Reshaping a nanobody against a cyanobacterial LysM protein

The starting design was a 116-residue nanobody, modelled with its CDR2 against one strand of the target, its CDR3 across neighboring strands, and some framework residues touching nearby loops. The target was a LysM peptidoglycan-binding domain-containing protein from Cyanophyceae, possibly just one domain of it. Every structure and every effect on binding described here was computed rather than measured.

Target sequence: MSTILNIENLSGLLLTSSVLFGAAAPSAKAIEMVDIHHPQPNDIVTDPVEVCGVGTGRHGEVTMQLLDDDETELSQDFFRVGGVGIWRNFCVTLPLSSVPETAQGELVVSTGTGPDGGPDAIIPVVFGEAIMDDYDGFRAHTVREGETLYSIAQEYYENPDDYQRIIDANPQRIDDIEDLDVGESLRVPLPRDYMR

Starting nanobody: QVQLVESGGGLVQPRGSLRLSCAASGFSISTALMSWYRQAPGKEREMVSTILSNGGRTNYSDSVKGRFTISRDNAKNTVYLHMNSLKPEDTAVYYCNAFWKKTIPWGQGTQVTVSS

This is the structural model for those sequences.
């Protein structure tokens, strides 16, 4: 292989190396050093938020932050897991410092100490207690002919003005209240003592 | 413009003490996780200490535990690393960084040299 390269400098040693090490650009994105299994994007989470996955990295260092939609910091943690290419399971809990002021938020996970290291993952989440303070799960509701968010809120909460809870629990929907499609499934958040 | 600027490094004798400062501008550290890292010549950068924003929980590498103390002064927008009982192996460039929102700004470093 004669690369026209190199070598010249050699002054130094063969080889000049042009080979991949010197020009090996990192990929355009950070190399993934953590894989989050829970929460998945747009999962509804509750305080304390459990985060589970596998991780590795040069030193196994992981930083986590939970932010609400206004970027208010609700939780943060630092821990070590795995390292030097060894992947290990983890579960950690992130207690919230307060009830979030927005239902939507993000889990931000960082493992990088590299030159351009930004977060390794940003996972959207929904804060159940921001929707209702006694949040305890949801029902998957299939929209029926003639239903509106008001009528669904009346059915589940006996209060049609509580429709915002349903909007908050379905962040991937277009947020126009009149845009329900028959047959679509909505997450309807429920309180702890829901009896129906 | 987000910036972190370290200061307070220098040459010190073994068993001496130093206080490093990391001044932030362009953002408030009050909600950020703040950290100190160091890099000795020929070695990879390693974590030294972290301090969480709420409650001030701290973490230290085993090599500095009991000798170094991280603290923050949110009113001055500054994080400190108080280094006591310094050893030659603490010689490194010390960097601070922040985990703030979705960004990780870094300072440019301050040299600490512990001579024997």
């Amino acid at each position: 292989m004669s690369t026209i390269l190199n070598i010249e400098n050699l002054s130094g040693l063969l080889l000049t190396s042009s080979v991949l090490f010197g020009a090996a650009a990192p990929s355009a994105k950070a190399i993934e050093m953590v894989d989050i299994h829970h929460p998945q994007p747009n999962d509804i989470v509750t305080d304390p938020v459990e985060v589970c996955g596998v991780g590795t990295g040069r030193h196994g260092e992981v930083t986590m932050q939970l932010l609400d939609d206004d970027e208010t910091e609700l939780s943060q943690d630092f821990f070590r897991v795995g390292g030097v290419g060894i992947w290990r399971n983890f579960c950690v809990t992130l207690p919230l410092s307060s009830v979030p002021e927005t239902a939507q938020g993000e889990l931000v996970v960082s493992t990088g100490t590299g030159p351009d290291g930004g977060p390794d993952a940003i996972i959207p989440v929904v804060f159940g207690e921001a929707i209702m303070d006694d949040y305890d799960g949801f029902r998957a509701h299939t929209v029926r002919e003639g239903e509106t968010l008001y009528s669904i809120a009346q059915e589940y909460y006996e209060n049609p003005d509580d429709y915002q809870r349903i909007i908050d629990a379905n962040p991937q929907r277009i947020d126009d209240i009149e845009d329900l499609d028959v047959g679509e499934s909505l997450r309807v958040p429920l309180p702890r003592d829901y009896m129906r | 413009q987000v910036q972190l600027v370290e200061s307070g490094g220098g040459l010190v004798q073994p068993r001496g003490s130093l206080r490093l400062s990391c001044a932030a501008s362009g953002f408030s550290i009050s909600t950020a996780l703040m950290s100190w890292y160091r890099q000795a010549p020929g070695k990879e950068r390693e974590m030294v200490s972290t301090i969480l924003s709420n409650g001030g929980r701290t973490n230290y590498s085993d090599s500095v535990k009991g000798r170094f103390t991280i603290s923050r002064d949110n009113a001055k927008n500054t994080v400190y690393l108080h280094m006591n009982s310094l050893k030659p192996e603490d010689t490194a460039v010390y960097y601070c960084n922040a985990f703030w929102k979705k960004t990780i700004p870094w300072g440019q470093g301050t040299q600490v040299t512990v001579s024997s």

Residues are numbered sequentially along each chain, not by an antibody scheme. The binder's T50, L52, S53, R57 and N59 lay along the target's Q76, D77 and F78. In CDR3, F99 rested on the target's T63 and S110, and K102 reached its E106. Each mutant was made from the reference, the best design so far, and compared with it.

Following S53T and R57D, written from here on as S53->T and R57->D, predicted binding was reduced. Both lay in CDR2. Serine had made two kinds of hydrogen bond to the target's Q76, and threonine kept only the backbone one. Arginine had formed a salt bridge with the target's D77, whereas aspartate found no lasting partner. Putting an acid near an acid was a plausible cost, but the two substitutions were not tested apart.

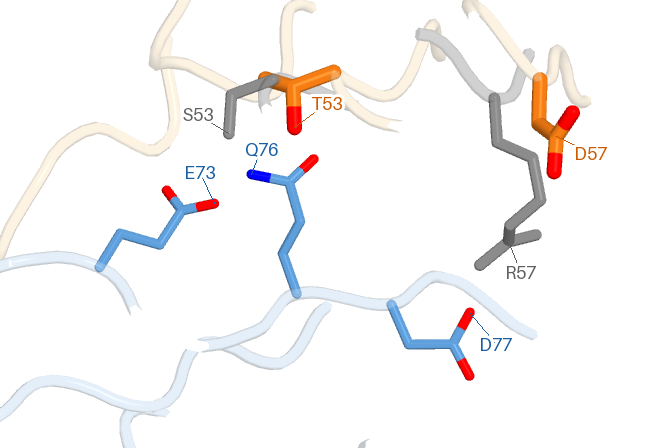
S53->T and R57->D beside target E73, Q76 and D77, with old side chains in gray, new ones in orange and target residues in blue. Throughout, dashed lines are the polar contacts of just the one model drawn; the text counts only contacts that most of the models share.

When L52->Y was introduced in CDR2, the predicted verdict was severe impairment. Leucine had rested against the target's Q76, but with tyrosine the complex could not be modelled reliably. There were no new contacts to read, though the ring may have been too bulky so close to the strand.

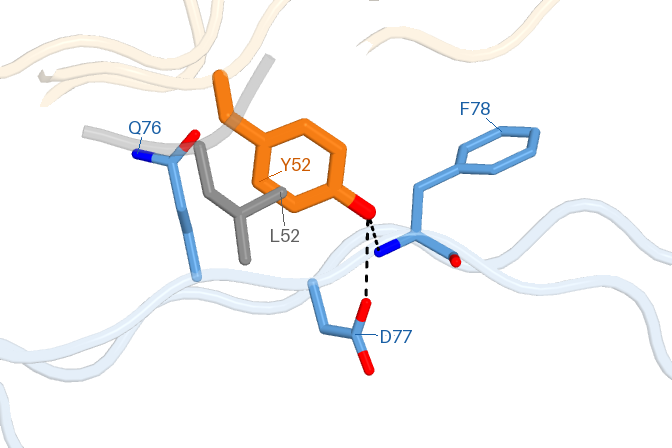
L52->Y with target Q76, D77 and F78.

K102->Y, in CDR3, rendered the binder less sticky in the prediction. Lysine had lain across the target's V108 and I122 and paired its charge with E106. Tyrosine only grazed P119. The site seemed to suit a flexible carbon chain with a positive tip, and new contacts elsewhere did not make up the difference.

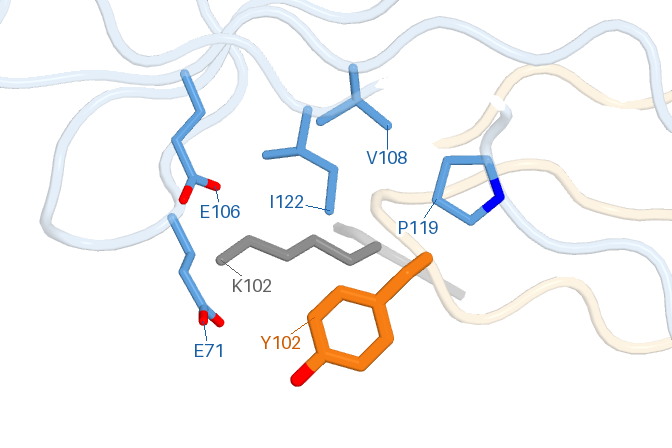
K102->Y with target E71, E106, V108, P119 and I122.

Following N59->H in CDR2, computed binding was essentially unaltered. Histidine leaned on the target's F78 just as asparagine had. Elsewhere, the binder's F99 gained contacts while its K65 came near the like-charged target R80. The starting design remained the reference.

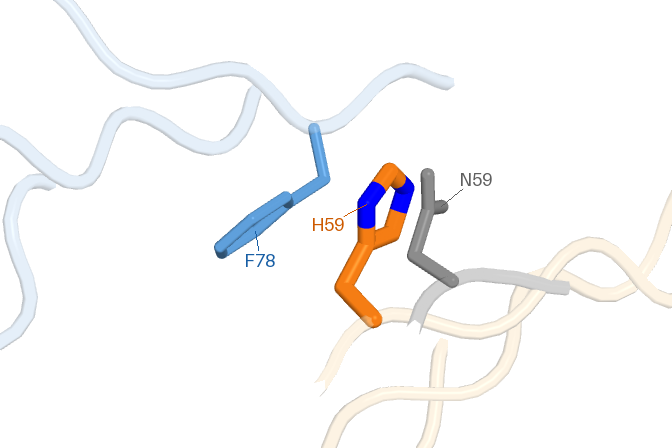
N59->H with target F78.

With L52->I, the predicted verdict was no real change. The residue's contact moved from the target's Q76 to F78, while the binder's M47 lost touch with that ring. An aliphatic side chain of the same size was apparently tolerated, but it was not kept.

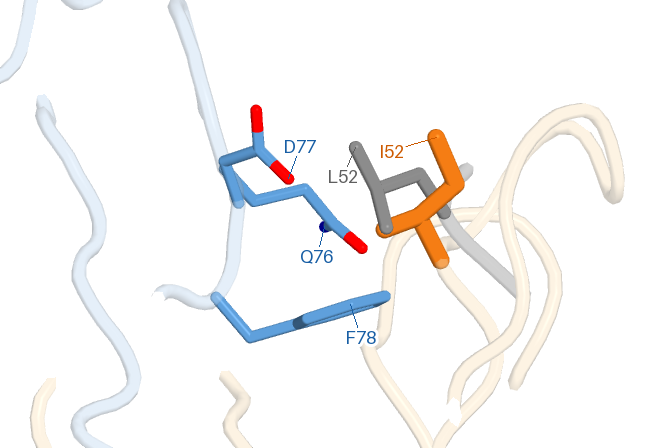
L52->I with target Q76, D77 and F78.

L33->I, in CDR1, made the binder stickier in the model. Leucine had only brushed the target's T63 and the Q76 to F78 stretch, whereas isoleucine settled against Q76. The whole nanobody shifted, bringing its L52 and R57 onto the target's F78 in place of M47, and its Y37 onto G112. Branching nearer the backbone may have allowed a better overall seat. This mutant became the reference.

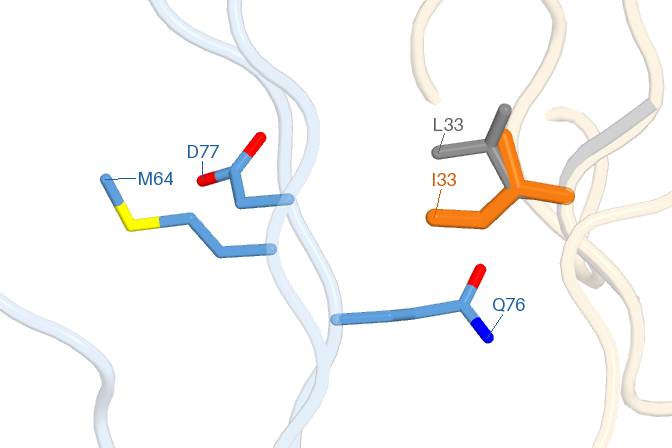
L33->I with target M64, Q76 and D77, the old binder overlaid on the new pose.

Following F99->L in CDR3, predicted binding was enhanced. Phenylalanine had spread over the target's T63 to Q65 and V108 to S110, while the smaller leucine touched only Q65. The contacts did not explain the gain, a reminder that touching more residues need not mean fitting better. L99 joined I33 in the reference.

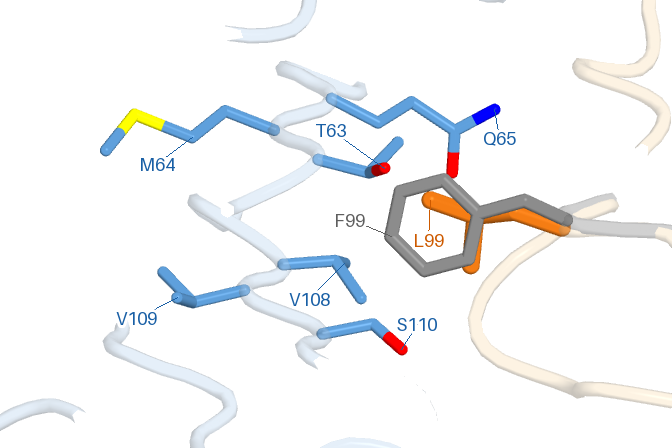
F99->L with target T63, M64, Q65, V108, V109 and S110.

When L52->K and L99->P were introduced together, the computed verdict was heavy impairment. The leucines had met the target's D77 and F78, and its Q65, respectively, and no trustworthy complex emerged without them. Lysine brought a charge into a close-packed spot, and proline restricts the backbone and removes its amide hydrogen. Either could have been responsible.

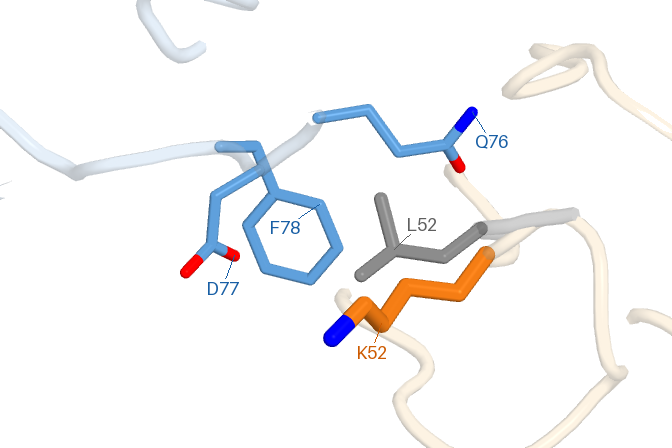
L52->K with target Q76, D77 and F78, the mutant overlaid on the earlier design's pose.

L52->S with K102->Y left the binder far less sticky in the prediction. Serine still touched the target's F78 but no longer D77. Tyrosine hydrogen-bonded to E106 and stayed against E71 and I122, yet gave up lysine's salt bridges to both glutamates and its contacts with L67 and V108. That agreed with the earlier result for K102->Y alone, although the share due to serine could not be separated.

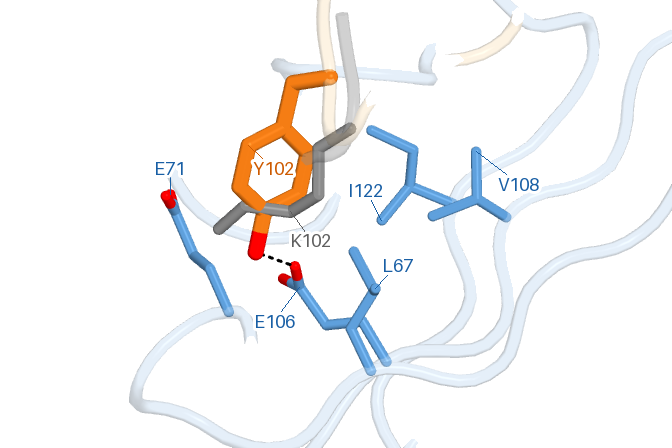
K102->Y with target L67, E71, E106, V108 and I122.

Following A32->Q in CDR1, predicted binding was sharply reduced. Alanine had scarcely reached the target's Q76, yet glutamine left the binder without a dependable placement. The lost contact was too slight to explain this. The longer side chain may have crowded the interface or disturbed its own loop.

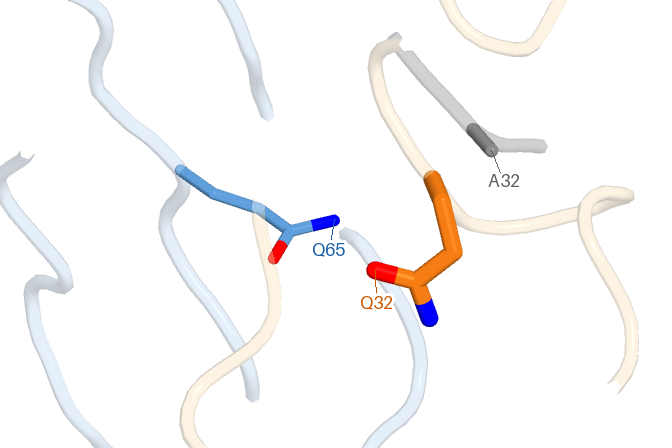
A32->Q with target Q65.

With L52->W and L99->Y, the modelled verdict was major impairment. Large rings replaced the leucine by the target's D77 and F78 and the one by Q65, and no credible arrangement was found. Tryptophan echoed the earlier trouble with tyrosine at 52, but the substitution at 99 might also have contributed.

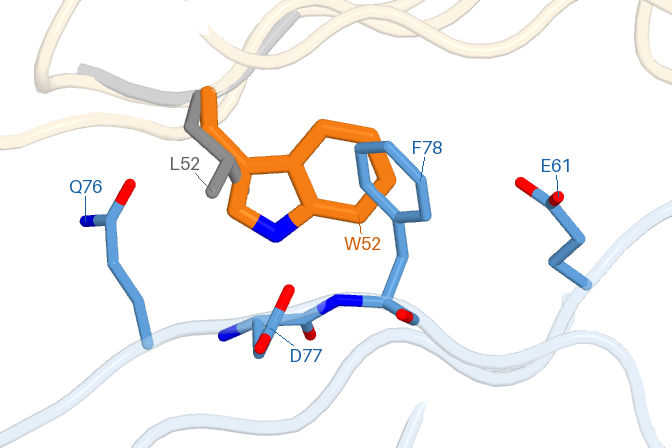
L52->W with target E61, Q76, D77 and F78, the mutant overlaid on the earlier design's pose.

N54->R and T58->A, both in CDR2, made for a stickier binder in the prediction. Asparagine had held no stable contact. Arginine formed a salt bridge with the target's E73, a backbone hydrogen bond to Q76 and a hydrogen bond to S97. Position 58 only skimmed F78 before and after. The long, positive arginine was the likelier source of the gain, though it was never tested alone. Both substitutions entered the reference.

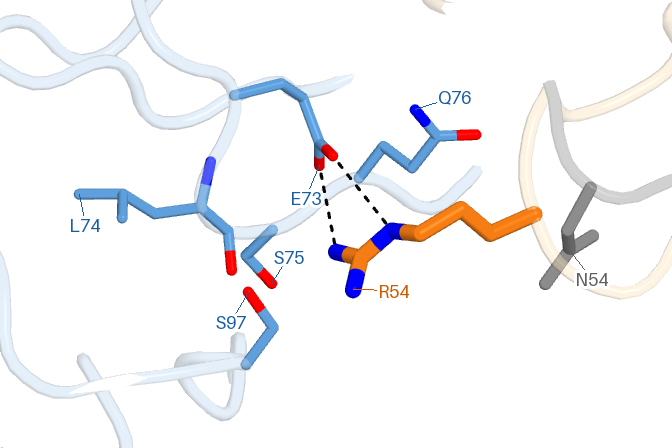
N54->R with target E73, L74, S75, Q76 and S97, the old binder overlaid on the new pose.

Following N59->S, computed binding was about the same. Asparagine had rested on the target's E61 and F78, and serine kept the ring contact while hydrogen-bonding to E61. As with histidine, the position seemed open to different polar residues. N59 stayed.

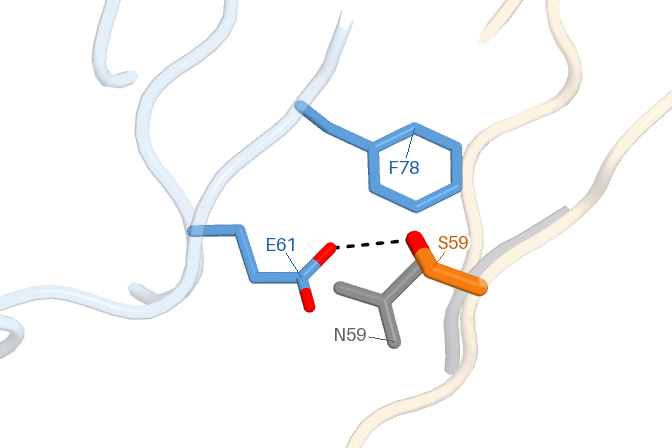
N59->S with target E61 and F78.

When N97->F was introduced in CDR3, the predicted verdict was strong impairment. Asparagine had no regular partner, while phenylalanine pressed against the target's S110 and G117, and the nanobody moved. Its L99 left Q65 for V108 and S110, and its K102 lost the salt bridge to E71 and its close fit against E106. The ring probably won its contacts by displacing more useful ones.

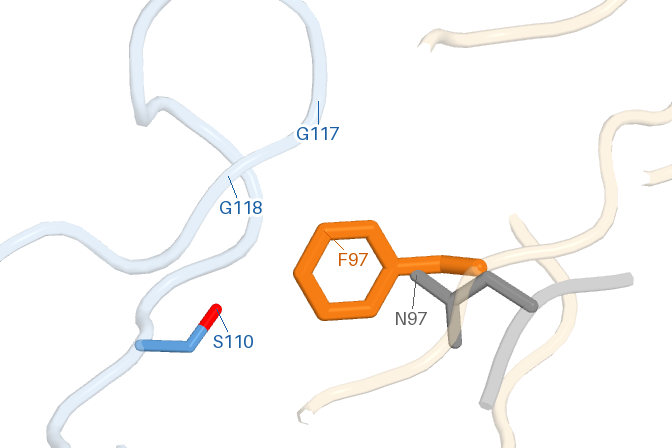
N97->F with target S110, G117 and G118.

A58->Y, in CDR2, rendered the binder no more or less sticky in the model. Tyrosine, like alanine, made only glancing contact with the target's F78, suggesting that this side chain lay mostly outside the interface. The reference kept A58.

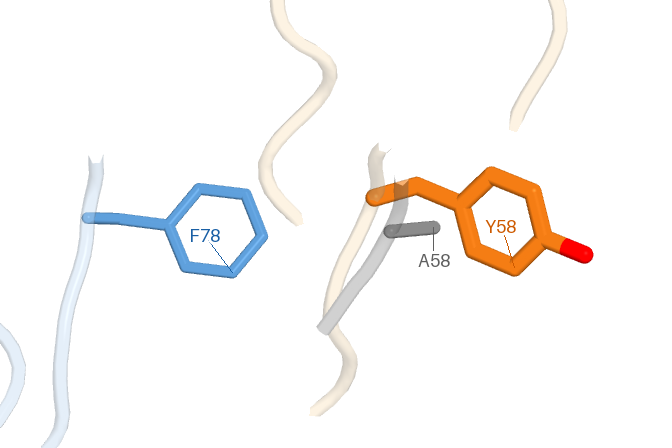
A58->Y with target F78.

The best design overall therefore carried L33->I, N54->R, T58->A and F99->L. It was predicted to bind far better than the starting design, with a confidently modelled interface.

Final nanobody: QVQLVESGGGLVQPRGSLRLSCAASGFSISTAIMSWYRQAPGKEREMVSTILSRGGRANYSDSVKGRFTISRDNAKNTVYLHMNSLKPEDTAVYYCNALWKKTIPWGQGTQVTVSS

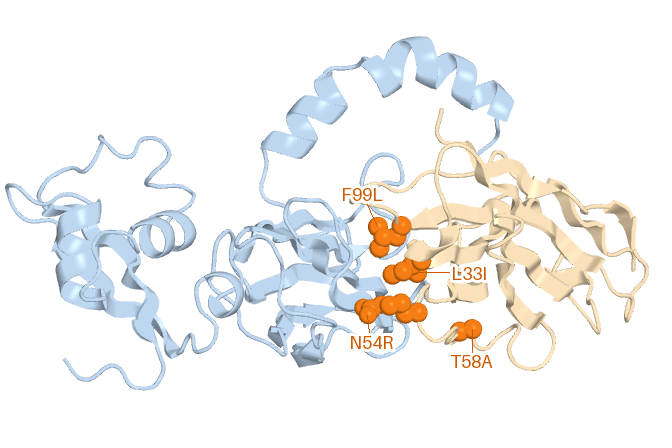
The final complex, with the target in pale blue, the binder in pale orange and side chains that differ from the start as orange spheres.

Taken together, the predictions favored a binder that followed the target's Q76 to F78 strand closely and met the surrounding acids with positive charge. The strand was held by isoleucine at binder position 33, a medium aliphatic residue at 52 and a hydrogen-bonding serine at 53. Arginines at 54 and 57 paired with the target's E73 and D77, though neither was tested in isolation. In CDR3, lysine at 102 suited the patch of target E71, E106, V108 and I122, and leucine was preferred to phenylalanine at 99. Positions 58 and 59 were forgiving. The predictions argued against aromatic rings at 52, 97 and 102, against glutamine in place of the small alanine at 32 and, less certainly, against an acid at 57.